An arginine stands at the edge of a largely hydrophobic helix face on the target, a bacterial transposase IS116/IS110/IS902 C-terminal domain-containing protein. The binder is a 75-residue minibinder that lays two helices against this site. All structures and binding outcomes described here are computed, not measured.

Target sequence: MGKATAAVLPGIQAHVDWLTQQLTTLDHDLTITIRQSPVWKEQEDLLQSVPGVGPVMSRTVLADLPELGTLTRRQIAALVGVAPFNHDSGTWRGGRTCWGGRAPVRTALYMATLVATRCNPVIRQAYQALCARGKKRKVALVACMRKLLTILNAMLKHRTSWQEHLHSTL

Starting binder: SSEEEIKEKQIAYIIITYMLIMLVENNAELDDELFEGFLEFFFGDNEDNAGKKLLIEMYESGELQKMMEELKKQQ

A model of the two together, with the target as the first chain:
Amino acid sequence: MGKATAAVLPGIQAHVDWLTQQLTTLDHDLTITIRQSPVWKEQEDLLQSVPGVGPVMSRTVLADLPELGTLTRRQIAALVGVAPFNHDSGTWRGGRTCWGGRAPVRTALYMATLVATRCNPVIRQAYQALCARGKKRKVALVACMRKLLTILNAMLKHRTSWQEHLHSTL
Amino acid sequence: SSEEEIKEKQIAYIIITYMLIMLVENNAELDDELFEGFLEFFFGDNEDNAGKKLLIEMYESGELQKMMEELKKQQ
């Protein structure tokens, strides 16, 4: 039985228990580990400079998306699964991952983006503009997820912190 | 089945907890627009999902807001 509802329920309980335990342990252990790694500390500081990106999002990315900062904007968006919806042919590259292989990153990115529509002027403006043009909320949010992800990718690639005026380009 | 419904509720609880934590981290508030967006993204139009029903009940009763206040105290 491969249906998500029936076949996934026992695995989901174990995953829920594991995530719950990891949330308690992760905050403590990751803080210690990150503080002792100059490279990880620099990346954490860069990511957390973005309004809407806190410890949960930055640490998820550092743990589960090591490619960030090393791929093109197109590649990183495809890897996470936020490439443009109406051009998505279902293509994935080279057997690296199935769509579910980056689900923790995509989930964290969605939640960070939703928060950013409230507290990040660049993401808020982009979201509002898409909604004003008649885009459905989900479509607008996925577009903003892609925008946020590509900004984070560029920031790590170039080792630059959040720069609101550059990310709001006309 | 009741087993399926229990799992759906557990999944819903986990993902809303992540959302609330991230809101607290960013000094943002839970409001109707954010909650509706969350439901749309994770559950879509699935009105039969027991987790979705649970979260709506918790939001309408004020329980999610209480959870968020508790999380703020841990900051």
């Amino acid at each position: 039985m491969g249906k998500a509802t029936a076949a996934v329920l026992p695995g989901i309980q174990a995953h829920v228990d594991w995530l719950t335990q990891q949330l308690t342990t992760l905050d403590h252990d990751l803080t210690i580990t990150i503080r002792q790694s100059p490279v990880w500390k620099e990346q954490e500081d860069l990511l957390q400079s973005v309004p809407g990106v806190g410890p949960v999002m930055s640490r998820t990315v550092l743990a589960d998306l090591p490619e960030l900062g090393t791929l093109t904007r197109r590649q990183i968006a495809a890897l996470v699964g936020v490439a443009p919806f109406n051009h998505d042919s279902g293509t994935w590259r080279g057997g690296r991952t199935c769509w579910g292989g980056r689900a923790p990153v995509r989930t964290a990115l969605y939640m960070a983006t939703l928060v950013a529509t409230r507290c990040n002027p660049v993401i808020r403006q982009a979201y509002q503009a898409l909604c004003a043009r008649g885009k459905k909320r989900k479509v607008a949010l996925v577009a903003c997820m892609r925008k946020l992800l590509t900004i984070l990718n560029a920031m790590l690639k170039h080792r630059t912190s959040w720069q609101e005026h550059l990310h709001s380009t006309l | 089945s009741s087993e399926e419904e229990i799992k759906e509720k557990q999944i819903a609880y986990i993902i809303i907890t992540y959302m609330l934590i991230m809101l607290v981290e960013n000094n943002a508030e839970l409001d109707d627009e954010l909650f509706e967006g969350f439901l749309e993204f994770f559950f879509g139009d699935n009105e039969d999902n027991a987790g979705k029903k649970l979260l709506i009940e918790m939001y309408e009763s004020g329980e999610l807001q209480k959870m968020m206040e508790e999380l703020k105290k841990q900051q």

The arginine is target R118, which forms salt bridges with D31 and E33 of the starting binder. Binder helix 1 covers target V56, M111 and V115, while helix 2 runs past target Y110, L114 and R137. Every substitution is in the binder, and each mutant is compared with the reference, the best design up to that point.

## Mutant 1: Q10->I

Q10->I, in helix 1, scores below the starting design, which remains the reference. The glutamine has no consistent contact with the target, and the mutant cannot be placed with confidence, so the contacts do not explain the drop.

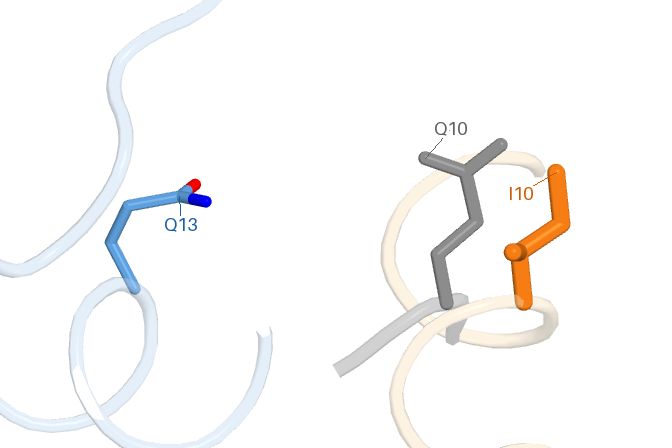
Q10->I near target Q13, with the old side chain in gray, the new one in orange and the target in blue. These views use one predicted model apiece and draw its polar contacts as dashes; the text follows the consensus of the predictions, so the two can differ.

## Mutant 2: E25->R

With E25->R, the design is predicted to bind worse, and the glutamate stays. From helix 1, E25 rests against target G54, P55 and V56 and hydrogen-bonds to the V56 backbone. No reliable pose emerges for the mutant. A carboxylate suits an exposed backbone NH, and arginine's inability to accept that hydrogen bond may account for the loss.

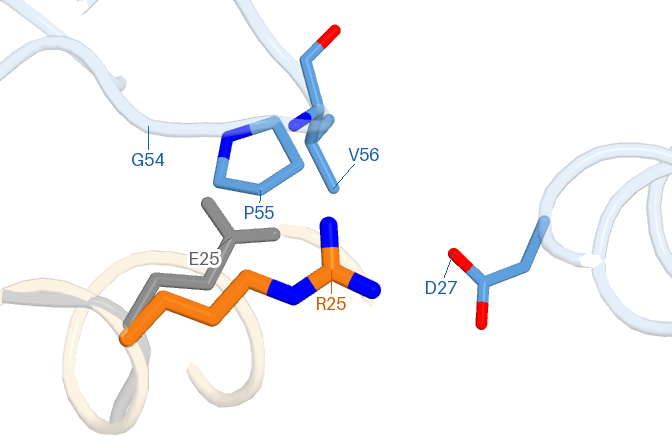
E25->R laid onto the earlier pose, with target D27, G54, P55 and V56.

## Mutant 3: G37->L

G37->L, in helix 2, scores far above the reference and replaces it. Glycine offers only a backbone hydrogen bond to target Y110. Leucine keeps that bond and adds packing against target L114, R137 and L141, probably filling a hydrophobic space that glycine leaves empty. The pose also shifts: binder E33 gains a hydrogen bond to target Y127, and binder F41 loses contact with target K138.

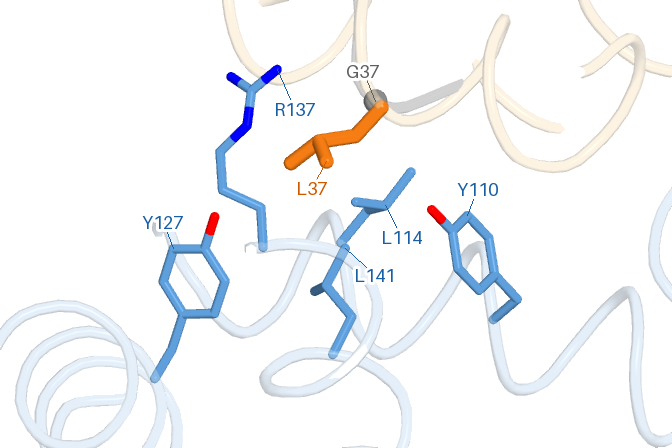
G37->L among target Y110, L114, Y127, R137 and L141, with the old binder laid onto the new pose.

## Mutant 4: E33->Y

E33->Y is far inferior by the score and is dropped. In helix 2, the glutamate pairs with target R118, hydrogen-bonds to target Y127 and lies against target R137. Tyrosine instead packs against R118 and Y127 and hydrogen-bonds to target T117.

Elsewhere, new contacts include a salt bridge from binder E40 to target R137, while binder M19 and L34 both lose target L114. The likely cost is the missing negative charge between two arginines, perhaps compounded by the lost packing.

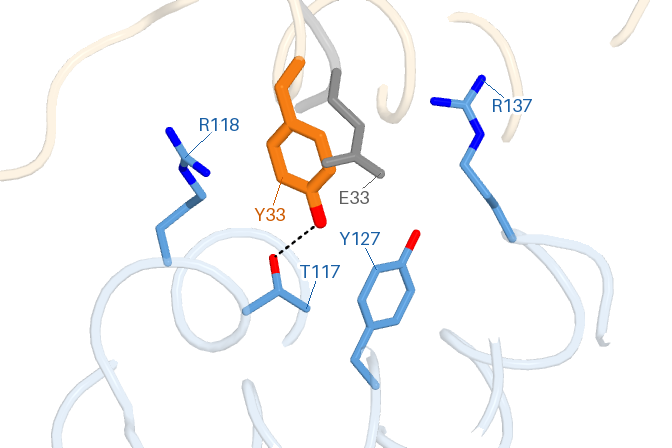
E33->Y with target T117, R118, Y127 and R137.

## Mutant 5: E25->Q

The E25->Q mutant is predicted to bind much worse, so the reference stands. Glutamine only grazes target P55, giving up the glutamate's packing along target G54 to V56 and its hydrogen bond to the V56 backbone. Binder E40 picks up a contact with target K138. Because glutamine and glutamate are nearly the same size, the result suggests that negative charge holds this side chain at the start of the target helix.

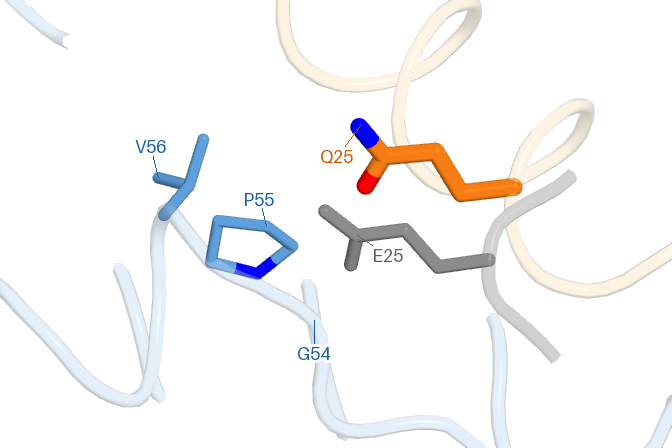
E25->Q beside target G54, P55 and V56.

## Mutant 6: F41->Y

F41->Y is superior by the score and joins L37 in the new reference. The phenylalanine in helix 2 lies against target Y110; tyrosine keeps that contact and also reaches target T107. A ring with a polar tip plausibly suits these two hydroxyl-bearing neighbours, although no new hydrogen bond appears.

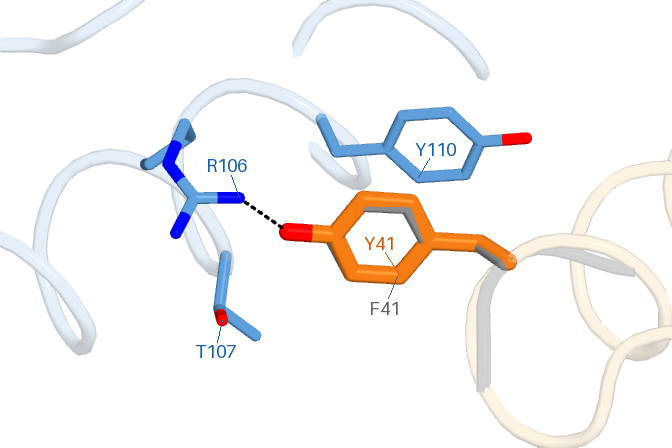
F41->Y near target R106, T107 and Y110, with the old binder laid onto the new pose.

## Mutant 7: L34->Y

L34->Y scores far below the reference, and leucine is retained. This helix 2 leucine sits against target L114 and R118. Tyrosine still meets R118 but trades L114 for target V115. The larger, more rigid side chain may be unable to settle where leucine fits.

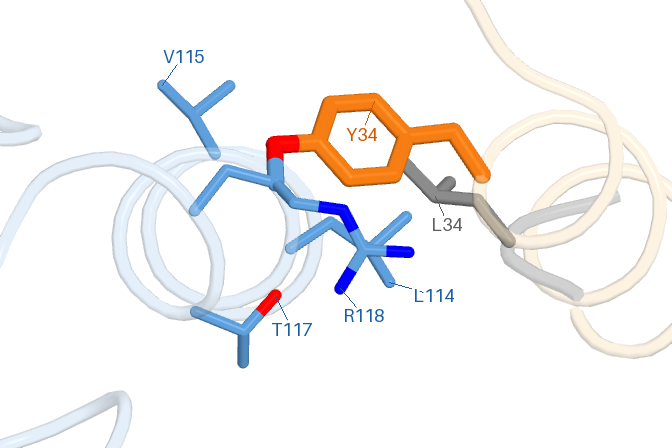
L34->Y with target L114, V115, T117 and R118.

## Mutant 8: L37->D

Predicted binding is much worse with L37->D, which is not kept. Aspartate preserves the backbone hydrogen bond to target Y110, still touches target L114, R137 and L141, and even adds a salt bridge to R137. A likely explanation is that pulling a carboxylate out of water to sit beside two leucines costs more than the salt bridge returns.

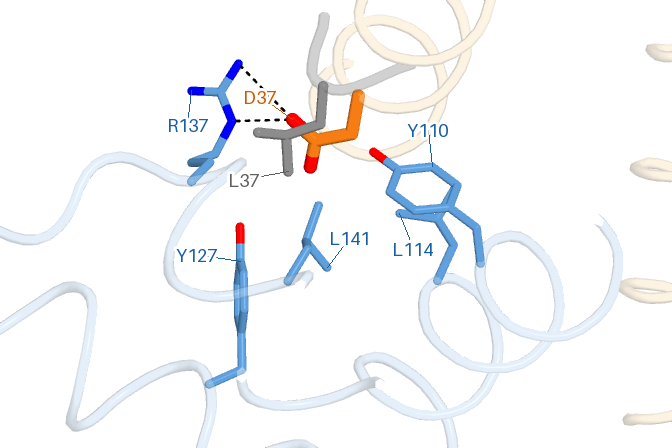
L37->D among target Y110, L114, Y127, R137 and L141.

## Mutant 9: I15->F and M19->F

Together, I15->F and M19->F score above the reference, and both helix 1 substitutions are carried forward. I15 only brushes target M111, whereas F15 rests on target T107. F19 keeps the methionine's contacts with target M111 and L114 and extends to target V115. Binder I21 also gains target V56, while binder Y18 loses M111. The rings may cover the hydrophobic helix face more fully, but neither substitution can be credited alone.

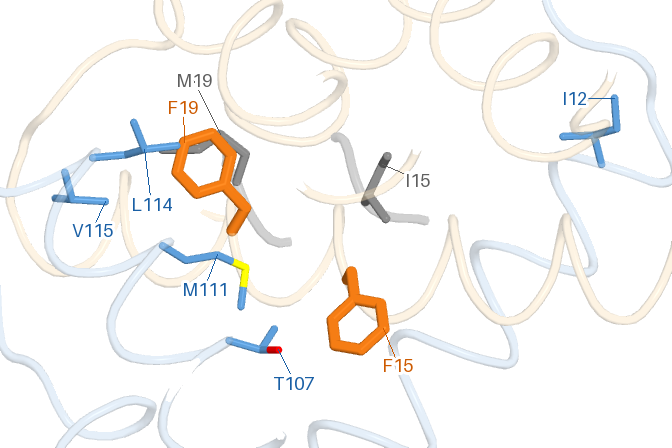
I15->F and M19->F with target I12, T107, M111, L114 and V115.

## Mutant 10: A28->E and L54->F

The combination of A28->E and L54->F is far inferior by the score, and neither is adopted. A28, in the loop after helix 1, lightly touches target V115 and R118. Glutamate there packs against R118 and forms a salt bridge with it, and the binder takes a different pose. Position 54, in helix 3, has no lasting target contact with either side chain. The added charge could redirect the loop, or the phenylalanine could disturb the binder's fold; this mutant cannot separate the two.

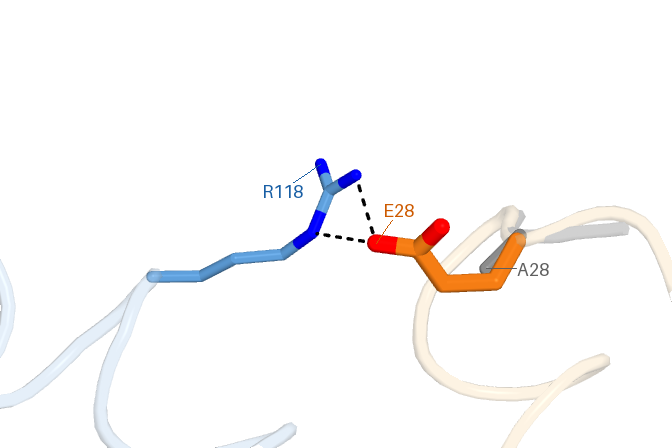
A28->E beside target R118, with the old binder laid onto the new pose.

## Mutant 11: A28->V

A28->V scores about level with the reference, which keeps its alanine. Valine turns glancing contacts with target V115 and R118 into packing and also reaches target C119, while binder E33 stops packing against target R137. The loop appears to have room for a small branched side chain without benefiting from it.

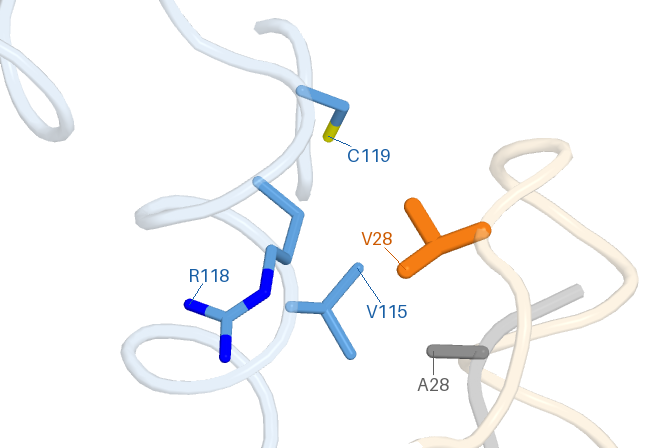
A28->V with target V115, R118 and C119.

## Mutant 12: L37->D

L37->D, now in the reference carrying F15 and F19, is predicted to bind worse, and leucine stays. As in mutant 8, aspartate retains leucine's contacts and adds a salt bridge to target R137. The penalty is smaller here, but both results suggest that the space beside target L114 and L141 prefers a nonpolar occupant.

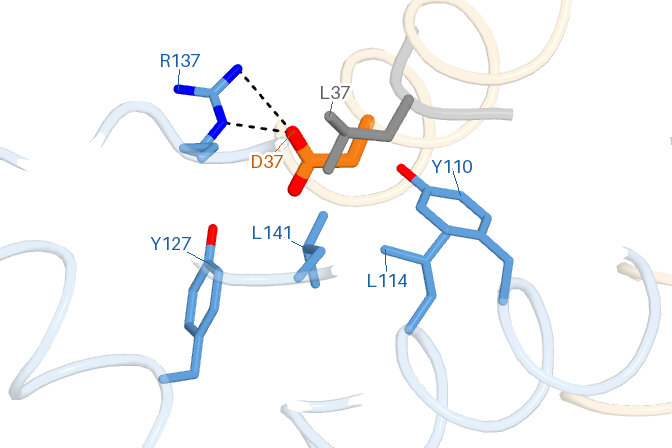
L37->D and the surrounding target Y110, L114, Y127, R137 and L141.

## Mutant 13: E33->D

E33->D leaves predicted binding essentially unchanged, and the reference keeps E33. Aspartate maintains the salt bridges that glutamate now makes to target R118 and R137, but loses the hydrogen bond to target Y127 and the packing against R137. Binder Y41 gains a hydrogen bond to target R106, and binder I21 loses target V56. Set beside E33->Y, this suggests that charge matters more here than length or the Y127 bond.

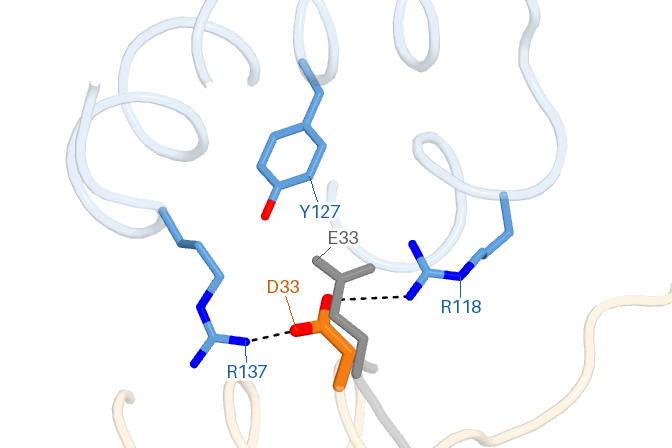
E33->D with target R118, Y127 and R137.

## Mutant 14: L23->F

By the score, L23->F is neither superior nor inferior, and it is not carried forward. Either side chain reaches from helix 1 to target V115, and in the mutant binder M22 adds contacts with target M57 and A108. The ring itself finds no new partner, so leucine seems to be large enough.

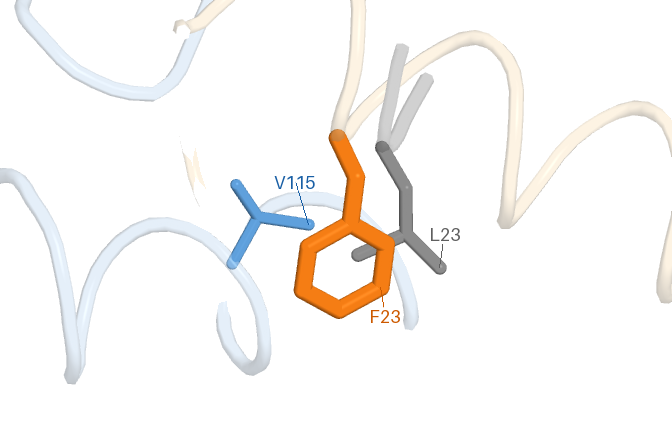
L23->F beside target V115.

## Mutant 15: D31->M

D31->M scores far below the reference and is discarded. The loop aspartate forms a salt bridge with target R118, whereas the methionine mutant has no dependable placement on the target. Loss of the charge pair is a plausible cause, though aspartate may also help shape the turn into helix 2.

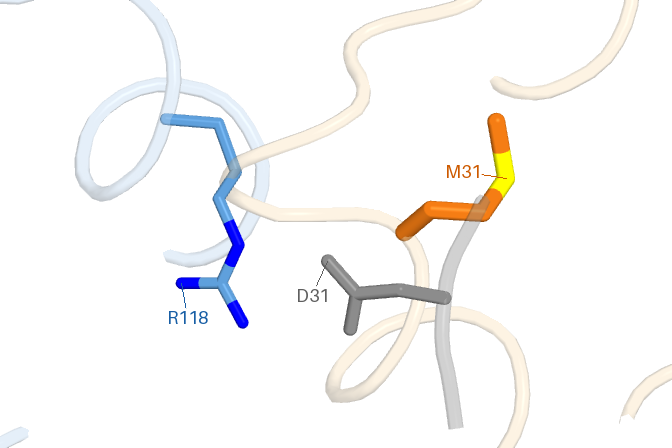
D31->M laid onto the earlier pose, with target R118.

## Mutant 16: L37->D and F38->N

Pairing L37->D with F38->N gives much worse predicted binding, leaving the reference in place. D37 keeps the backbone bond to target Y110 and the contact with target L114, and forms a salt bridge with target R137, but no longer packs against R137 or target L141. Binder F38 skims target Y110, M111 and L114, and asparagine skims only the latter two. Both substitutions make helix 2 more polar beside a hydrophobic surface. Since L37->D scores below its reference even alone, the share due to F38->N is uncertain.

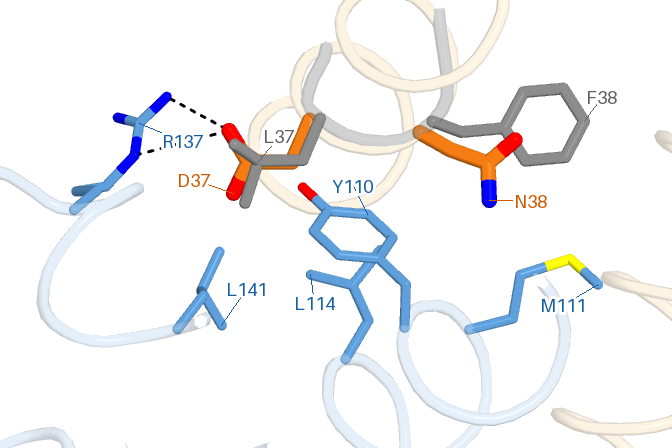
L37->D and F38->N near target Y110, M111, L114, R137 and L141, with the old binder laid onto the new pose.

## Mutant 17: L23->K and L37->G

L23->K with L37->G is far inferior by the score, and both leucines stay. In the reference, binder L23 covers target V115, and L37 lies among target L114, R137 and L141. The mutant's pose is too uncertain to assign contacts. Glycine undoes the substitution of mutant 3, which probably explains some of the loss; a charged lysine beside V115 may add to it, but its effect is not isolated.

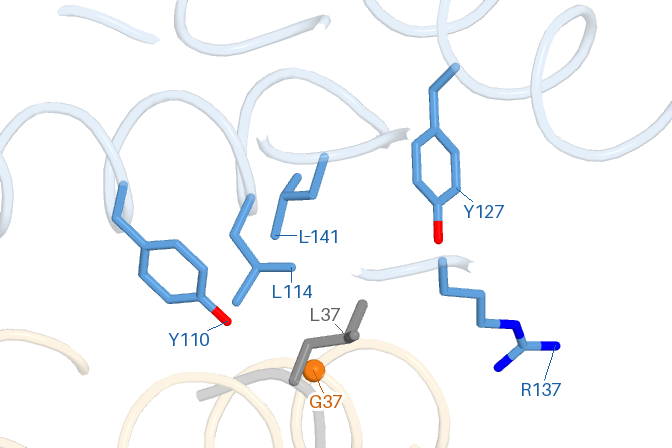
L37->G with target Y110, L114, Y127, R137 and L141.

## The overall best design

The best design is mutant 9, which carries I15->F, M19->F, G37->L and F41->Y. It scores far above the start, and its interface is predicted with confidence.

Final binder: SSEEEIKEKQIAYIFITYFLIMLVENNAELDDELFELFLEYFFGDNEDNAGKKLLIEMYESGELQKMMEELKKQQ

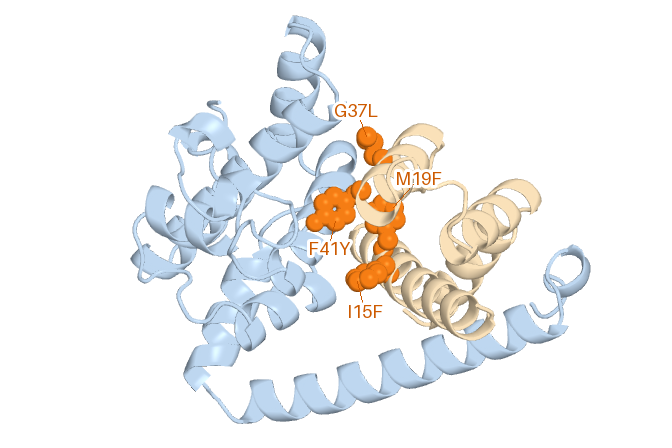
The whole final complex, with the target in pale blue, the binder in pale orange and the side chains that differ from the start as orange spheres.

## What this target wants

The predictions favor a hydrophobic centre bordered by acidic side chains. The clearest preference is for leucine at binder position 37, against target L114, R137 and L141. Leucine also suits binder position 34, tyrosine suits 41, and phenylalanines at 15 and 19 are favored as a pair. Position 23 takes leucine or phenylalanine. Binder Y18, M22, N26 and F42 also pack against the target in the model, though no mutant tests them.

At the border, the predictions favor glutamate at binder position 25, beside target G54 and P55, aspartate at 31, facing target R118, and either acid at 33, between target R118 and R137. They disfavor replacing these acids with the neutral or basic residues tried, enlarging position 34 to tyrosine, and leaving position 37 as glycine. They also argue against aspartate at 37, where a nonpolar side chain is predicted to bind better even though the acid makes an extra salt bridge.